Client: The target is a sporulation protein from Bacillaceae: MDQSLTYLQEVLSNYTEEIDAIRDIDEKISTNQYPSENLFSRDLDEEESRILREIILKEIHHANESGDHERGYQLHEVYELLY

The starting antibody Fv, with its heavy (HC) and light (LC) chains each numbered sequentially, is: VH: EVQLVESGGGLVQPGGSLRLSCAASGFTFSDYFMNWVRQAPGKGLEWVGEIKKKAVGSTTHYAESVKGRFTISRDDSKNSLYLQMNSLKTEDTAVYYCARVKIEYPPYYGVDIALDPWGQGTTVTVSS VL: DIVMTQTPLSLSVTPGQPASISCKSSQSRLFELSSLALNWVLQKPGQSPQRLIYEASNRDSGVPDRFSGSGSGTDFTLKISRVEAEDVGVYYCMQLLGRPTFGQGTKLEIK

Modelled complex:
């Protein structure tokens, strides 16, 4: 699995109980074993994409505040796929 | 100087086809997402579609009003963006702009997104 | 999709007087991201759009300080403290997070 998708799944785990759509997205990543974030992004509908963009932006901000450079970089790559 | 120049507009009958071009200069074209935006006479701006940068697969997305009829493509070796318009309708009459998507990641905001620059536009008229 | 609604759609102002334009989005963001990628642009007659404000409140380079943006959540405002003749044109709010959506535009004219 792509390293960006690994960071994304870690982020999504924080929201699966709170947001039903995130549970569905997390299951999609786990079930389909995407070889790249590009192939993953092609399976998203517009609502899934919107939700992910907002979560990823919040987590990029959080990574920047905490100085987690690798996490921030990987989340930026996923964000550009979803934009 | 960062610049976008559209060309290929003209008069075409309903059902016809046109291909618009957008020539980019002054920046590394392959590193940027690109958009088409149109403006019907006397109306506001309407997003037409986008093509993503090379590094993320140059995938495309379209407004529902043009999906299936319009195709966006890019040639990174020529710094050029294209809009192929088929099955044209009178409601497609507009000035068509290309615009670069500039995405920046400032430390305190996460993301700043702009359409910058815009081209000067090329006019498409679909009329009998 | 997010709908951006501007009011008023037309504004006629005596030079030197203030102007105010409202922009409302149809949706709140999931988090406090409301101002992110919220831009105001001006399209002067015969020209392509030019950015005035980014992130709801930050003036772009070279934009006079008589222009100010504010707002959060779903409600955003562009203000011009003293309208000048060169301010004539159509003002748009734009949300650029995901699929771009634009307000209908507000045409500013001088009385």
């Amino acid at each position: 699995m792509d390293q960006s998708l690994t960071y994304l799944q870690e982020v999504l785990s924080n929201y699966t109980e709170e947001i039903d759509a995130i549970r569905d997205i997390d299951e999609k990543i786990s079930t389909n074993q995407y070889p790249s974030e590009n192939l993953f992004s092609r399976d998203l509908d517009e609502e899934e994409s919107r939700i992910l963009r907002e979560i990823i932006l919040k987590e990029i901000h959080h990574a920047n505040e905490s100085g987690d450079h690798e996490r921030g970089y990987q989340l930026h790559e996923v964000y550009e796929l979803l934009y | 100087e960062v610049q976008l120049v559209e060309s290929g507009g003209g008069l075409v009958q309903p059902g016809g086809s046109l291909r618009l071009s957008c020539a980019a200069s002054g920046f590394t074209f392959s590193d940027y997402f690109m958009n088409w935006v149109r403006q019907a006479p006397g109306k506001g701006l309407e997003w037409v579609g986008e093509i993503k940068k090379k590094a993320v697969g140059s995938t495309t997305h379209y407004a529902e009003s043009v999906k299936g009829r319009f195709t966006i493509s890019r040639d990174d070796s020529k710094n050029s963006l294209y809009l192929q318009m088929n099955s044209l309708k009178t409601e497609d009459t507009a000035v068509y702009y290309c615009a670069r998507v500039k995405i920046e990641y400032p430390p305190y905001y996460g993301v700043d997104i702009a359409l910058d620059p815009w081209g000067q536009g090329t006019t498409v008229t679909v009329s009998s | 999709d997010i709908v951006m609604t501007q009011t008023p759609l037309s504004l006629s102002v005596t030079p030197g007087q203030p102007a105010s334009i409202s922009c409302k989005s149809s949706q709140s963001r999931l988090f406090e991201l409301s101002s992110l990628a919220l831009n105001w642009v001006l399209q002067k007659p015969g020209q392509s759009p030019q950015r005035l404000i980014y992130e709801a409140s930050n003036r772009d380079s070279g934009v006079p300080d008589r222009f100010s943006g504010s707002g959060s959540g779903t409600d955003f405002t562009l203000k011009i403290s003293r309208v000048e003749a060169e301010d004539v044109g159509v003002y748009y709010c734009m949300q650029l997070l995901g699929r771009p959506t634009f307000g209908q535009g507000t045409k500013l004219e001088i009385k």

Consultant: All structures and outcomes here are predicted rather than measured, and real binding may differ.

Client: Does HC P107->L, in CDR-H3, help or harm binding? The starting design has no reliable pose to show what the proline touches.

Consultant: It harms predicted binding. The variant has no dependable pose either, so contacts cannot explain why.

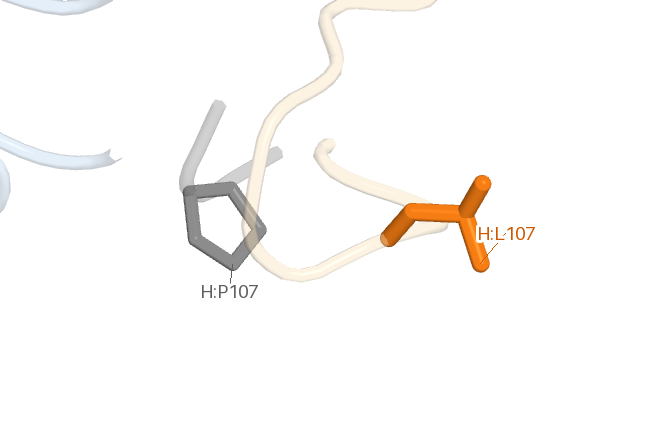
HC P107->L, with the old binder overlaid on the new pose, old side chain gray and new orange; target residues, otherwise blue, are too distant to appear. Dashes in these pictures mark polar contacts in a single prediction; the text goes by what most predictions agree on, which may be fewer bonds.

Client: Is HC F33->Y, in CDR-H1, favourable or unfavourable? Its starting contacts are also unknown.

Consultant: Unfavourable, by prediction. The ring gains a hydroxyl, but the binder's placement stays uncertain, and so does the cause.

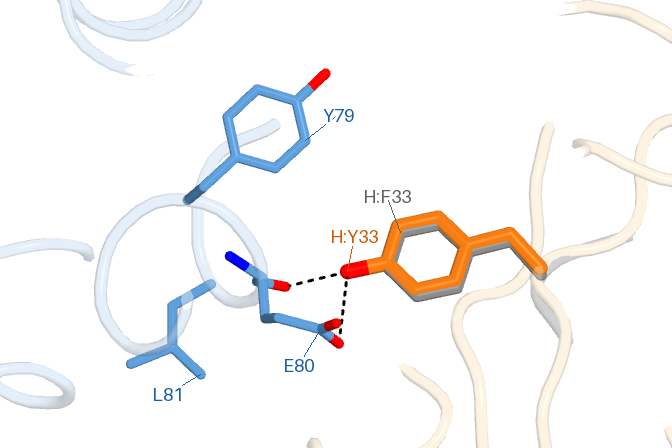
HC F33->Y, with the old binder overlaid on the new pose, beside target Y79, E80 and L81.

Client: Does LC E32->D/LC G98->Y, in CDR-L1 and CDR-L3, make the binder stickier? Neither original residue has known contacts.

Consultant: Yes, it is predicted to be stickier, and becomes the current lead. A credible pose appears, with LC Y98 lying against target R50 and E54 and hydrogen-bonding to E54. LC D32 makes no lasting contact. Tyrosine offers those long charged side chains a flat surface and a hydroxyl, which may help, but the two changes cannot be credited separately.

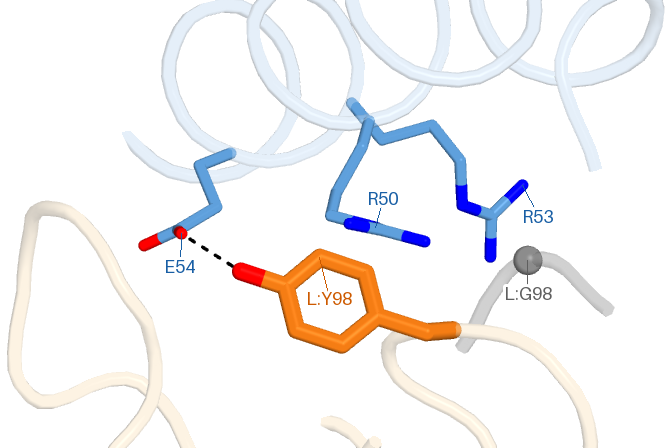
LC G98->Y with target R50, R53 and E54.

Client: Does HC Y109->G weaken the interaction? This CDR-H3 tyrosine has no consistent target contact.

Consultant: Yes, it weakens the modelled interaction. The glycine grazes target N64 and HC I113 meets target L57, but HC I103 loses target E80 and HC V111 loses target Y79. Glycine's flexibility may shift the loop unhelpfully in this lead.

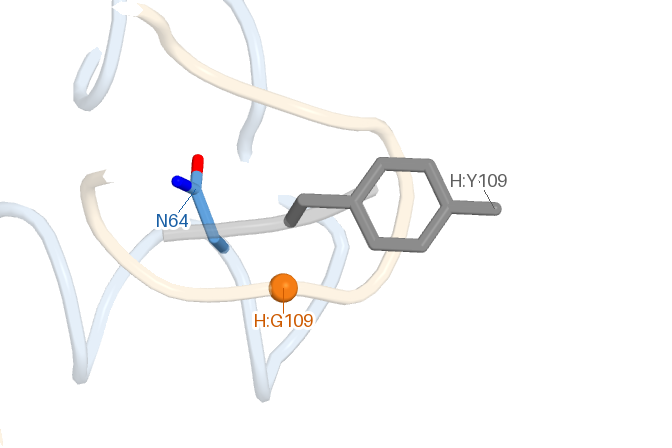
HC Y109->G with target N64.

Client: Neighbouring HC Y108 rests against target H69. Tell me plainly whether HC Y108->G helps or harms.

Consultant: Neither, really, in the prediction. The H69 contact disappears, suggesting that this ring contributes little. The current lead stays.

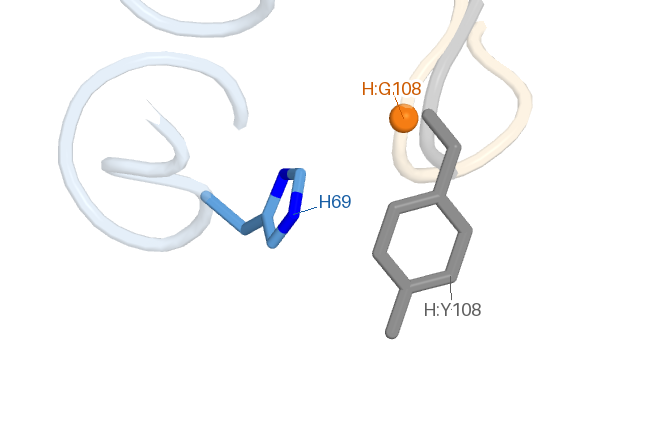
HC Y108->G with target H69.

Client: LC L97, in CDR-L3, lightly brushes target R53 and L57. Is LC L97->F favourable or unfavourable?

Consultant: Unfavourable for predicted binding. The binder no longer has a well-defined placement, perhaps because the larger, rigid ring does not fit where leucine does.

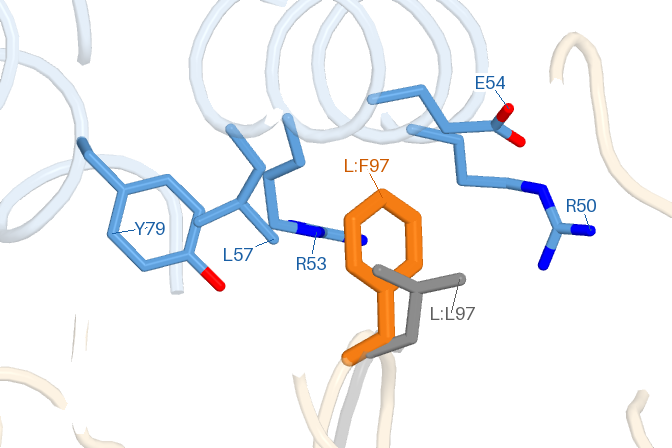
LC L97->F with target R50, R53, E54, L57 and Y79.

Client: HC P106, in CDR-H3, has no stable hold on the target. Does HC P106->L make the binder stickier?

Consultant: Yes, stickier in the model, and the change joins the current lead. The leucine only skims target N64, but HC Y105 gains a hydrogen bond to the backbone of target H69, HC P107 settles against that histidine, and HC I113 meets target L57. Removing proline's backbone constraint probably lets the surrounding loop sit better.

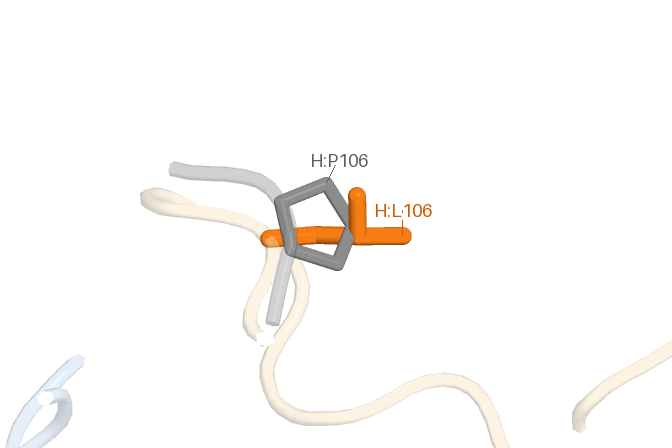
HC P106->L, with no target residue near enough to draw.

Client: Does HC Y109->G/LC A37->L weaken the interaction? The HC Y109 backbone now hydrogen-bonds to target H61, while LC A37, in CDR-L1, has no regular partner.

Consultant: No, the computed interaction is essentially unaffected, so neither change is kept. The glycine retains the H61 bond, LC L37 reaches target L57, and HC K52 bonds to the backbone of target L82. Meanwhile HC K54, V56 and I103 lose contacts with target R42, N38 and Y79, respectively. Gains and losses may cancel.

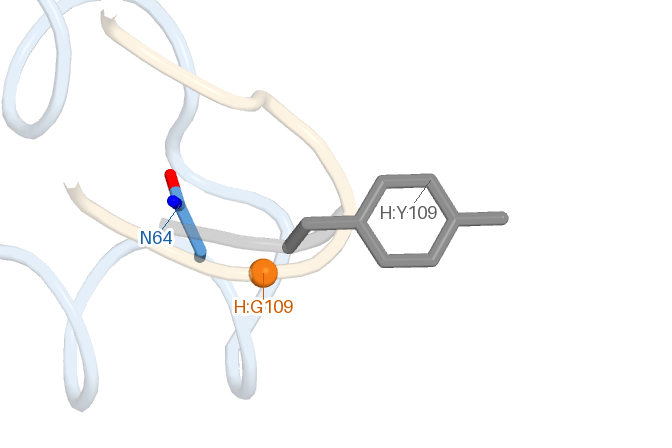
HC Y109->G in the paired variant, with target N64.

Client: Does HC Y109->G alone help or harm, starting from that same backbone bond to target H61?

Consultant: It harms predicted binding greatly. The glycine backbone bonds to target N64 instead, and HC F33, K54 and V56 lose their holds on target L81, R42 and N38. The comparison suggests that LC A37->L compensates for the glycine in the paired variant, possibly through hydrophobic contact with target L57.

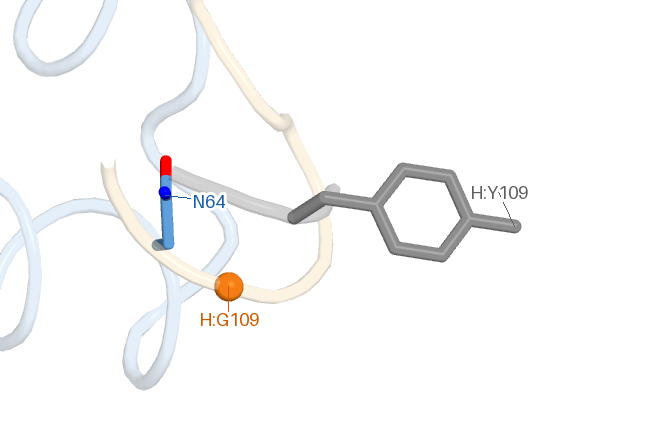
HC Y109->G alone, with target N64.

Client: HC K52, in CDR-H2, just reaches target L81, L82 and Y83. Is HC K52->I favourable or unfavourable?

Consultant: Strongly unfavourable, by prediction. Isoleucine finds no steady partner. Although HC K53 gains a salt bridge to target E80, HC F33, K54 and V56 again lose those contacts. A long, polar lysine may suit the end of the target chain better than a branched hydrophobic residue.

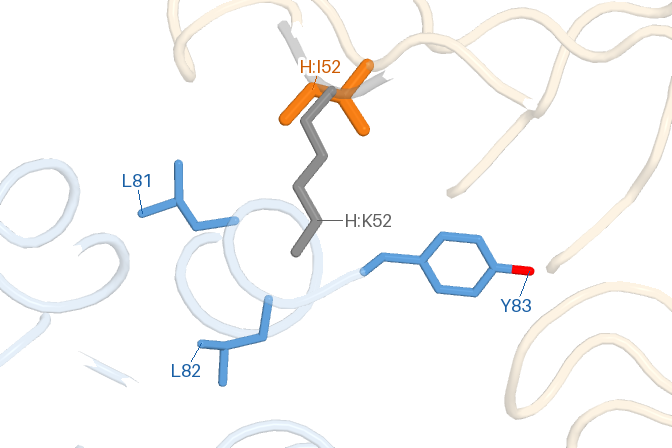
HC K52->I with target L81, L82 and Y83.

Client: HC S58, also in CDR-H2, makes no persistent contact. Does HC S58->Y make the binder stickier?

Consultant: No, it is expected to be about equally sticky, and is not kept. The tyrosine also fails to engage, which probably explains the indifference. Elsewhere, HC K52 and Y108 gain hydrogen bonds, HC Y105 trades its bond to the target H69 backbone for packing, and HC I113 leaves target L57.

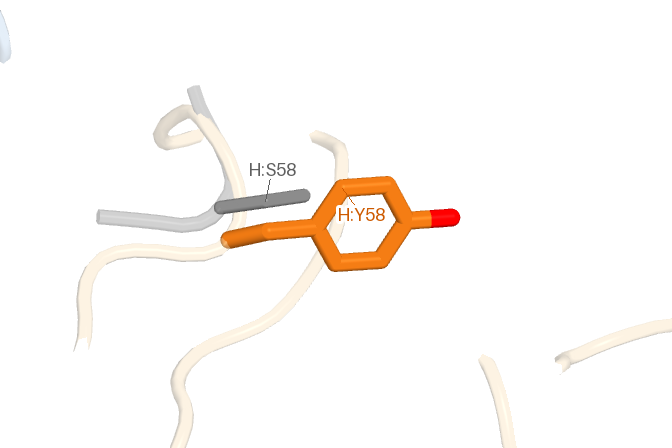
HC S58->Y, with no target residue within drawing range.

Client: Does HC Y105->L/LC L33->R weaken the interaction? HC Y105 nestles among target I60, N64, G72, Y73 and H76, hydrogen-bonding to N64 and H69. LC L33, in CDR-L1, lies against target E54 and K58.

Consultant: Yes, the predicted interaction weakens sharply, and no trustworthy pose remains. Leucine lacks tyrosine's ring and hydroxyl, while arginine may bring positive charge near target K58. Either change, or both, could be responsible.

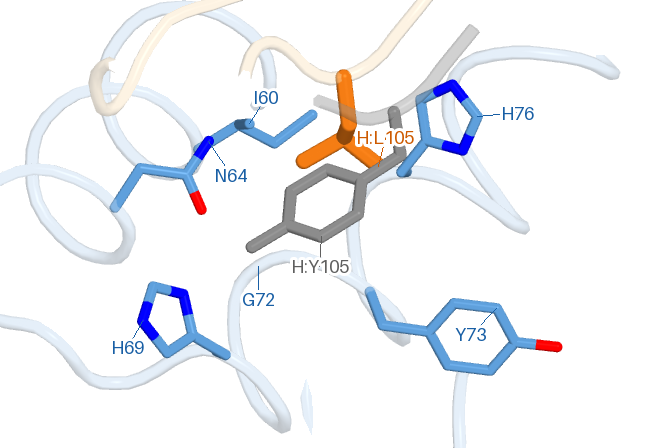
HC Y105->L with target I60, N64, H69, G72, Y73 and H76.

Client: Does LC L33->V help or harm, at that same contact with target E54 and K58?

Consultant: It helps predicted binding and enters the current lead. Valine keeps both contacts, while LC L30 loses its packing against target I19, E54 and I55. The smaller side chain may fit more comfortably, but the contacts do not explain the gain.

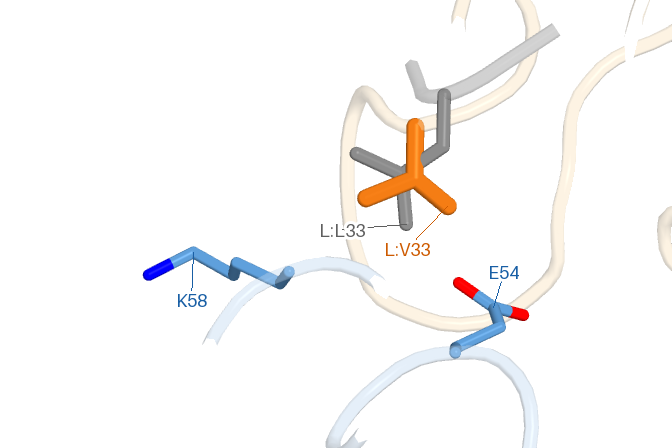
LC L33->V with target E54 and K58.

Client: HC Y109 now only brushes target H61 and N64. Is HC Y109->G favourable or unfavourable here?

Consultant: Favourable in the model, so it is carried forward. The glycine backbone hydrogen-bonds to target N64, and HC V111 gains contact with target L57. That bond cannot be the whole reason, since it also forms when this change does badly. The only sequence difference from that much poorer variant is LC L33->V, which may alter the binder's seating enough for a flexible CDR-H3 to become useful.

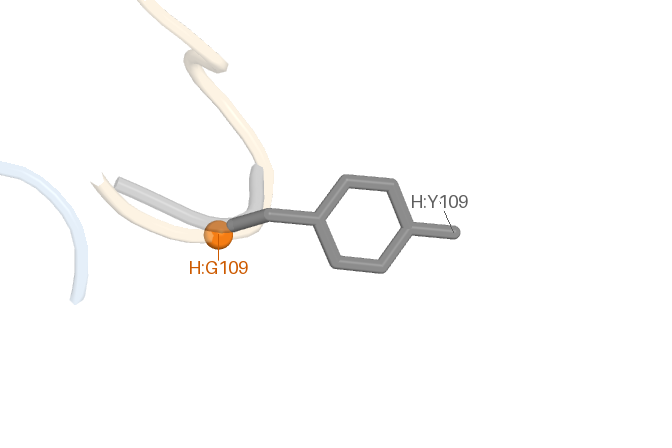
HC Y109->G, with no target residue close enough to show.

Client: LC R29, in CDR-L1, lies against target E47 and R50, forms a salt bridge with E47, and bonds through its backbone to target E54. Does LC R29->H make the binder stickier?

Consultant: No, it is predicted to be far less sticky. Histidine merely grazes target E54, and HC G109 loses its bond to target N64. Shorter and mostly uncharged, histidine probably cannot replace arginine's reach to the acidic E47.

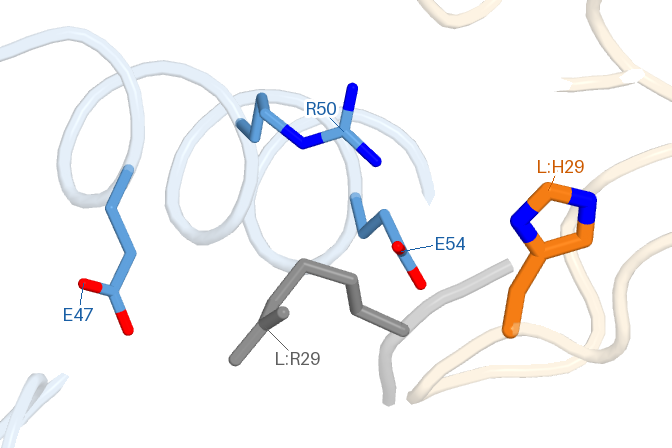
LC R29->H with target E47, R50 and E54.

Client: Which design is best overall?

Consultant: The one carrying HC P106->L/HC Y109->G/LC E32->D/LC L33->V/LC G98->Y, with a confidently modelled interface and far better predicted binding than the start: VH: EVQLVESGGGLVQPGGSLRLSCAASGFTFSDYFMNWVRQAPGKGLEWVGEIKKKAVGSTTHYAESVKGRFTISRDDSKNSLYLQMNSLKTEDTAVYYCARVKIEYLPYGGVDIALDPWGQGTTVTVSS VL: DIVMTQTPLSLSVTPGQPASISCKSSQSRLFDVSSLALNWVLQKPGQSPQRLIYEASNRDSGVPDRFSGSGSGTDFTLKISRVEAEDVGVYYCMQLLYRPTFGQGTKLEIK

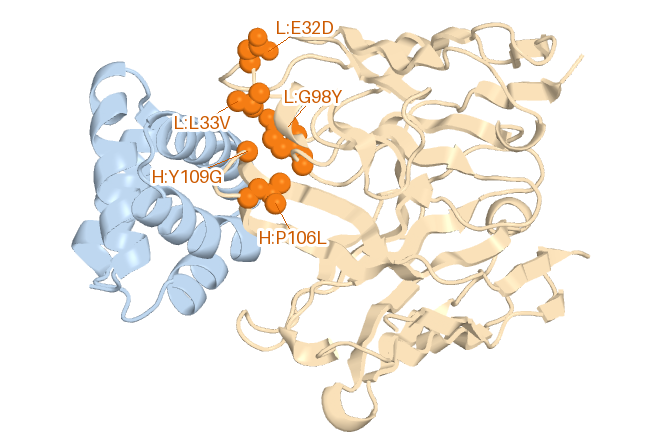
The whole final complex, target pale blue and binder pale orange, with side chains that differ from the start as orange spheres.

Client: What does this target want from a binder?

Consultant: The predictions favour a tyrosine at HC 105, set among target I60, Y73 and H76 and hydrogen-bonded to N64 and the H69 backbone. Hydrophobic HC F33, V56, V101, I103, V111 and I113 cover target L57, Y79, L81 and Y83. Leucine is preferred to proline at HC 106, though not at HC 107 in the starting design.

The light chain handles the charged patch. LC R29 and R99 pair with target E47 and E46, while LC Y98 and the backbone of LC 29 to 31 hydrogen-bond to target E54. Compact valine suits LC 33.

The predictions argue against histidine at LC 29, phenylalanine at LC 97, isoleucine at HC 52 and the HC Y105->L/LC L33->R pair. Glycine at HC 109 improves the design only with LC V33 present, so judge such loop changes afresh whenever the lead changes.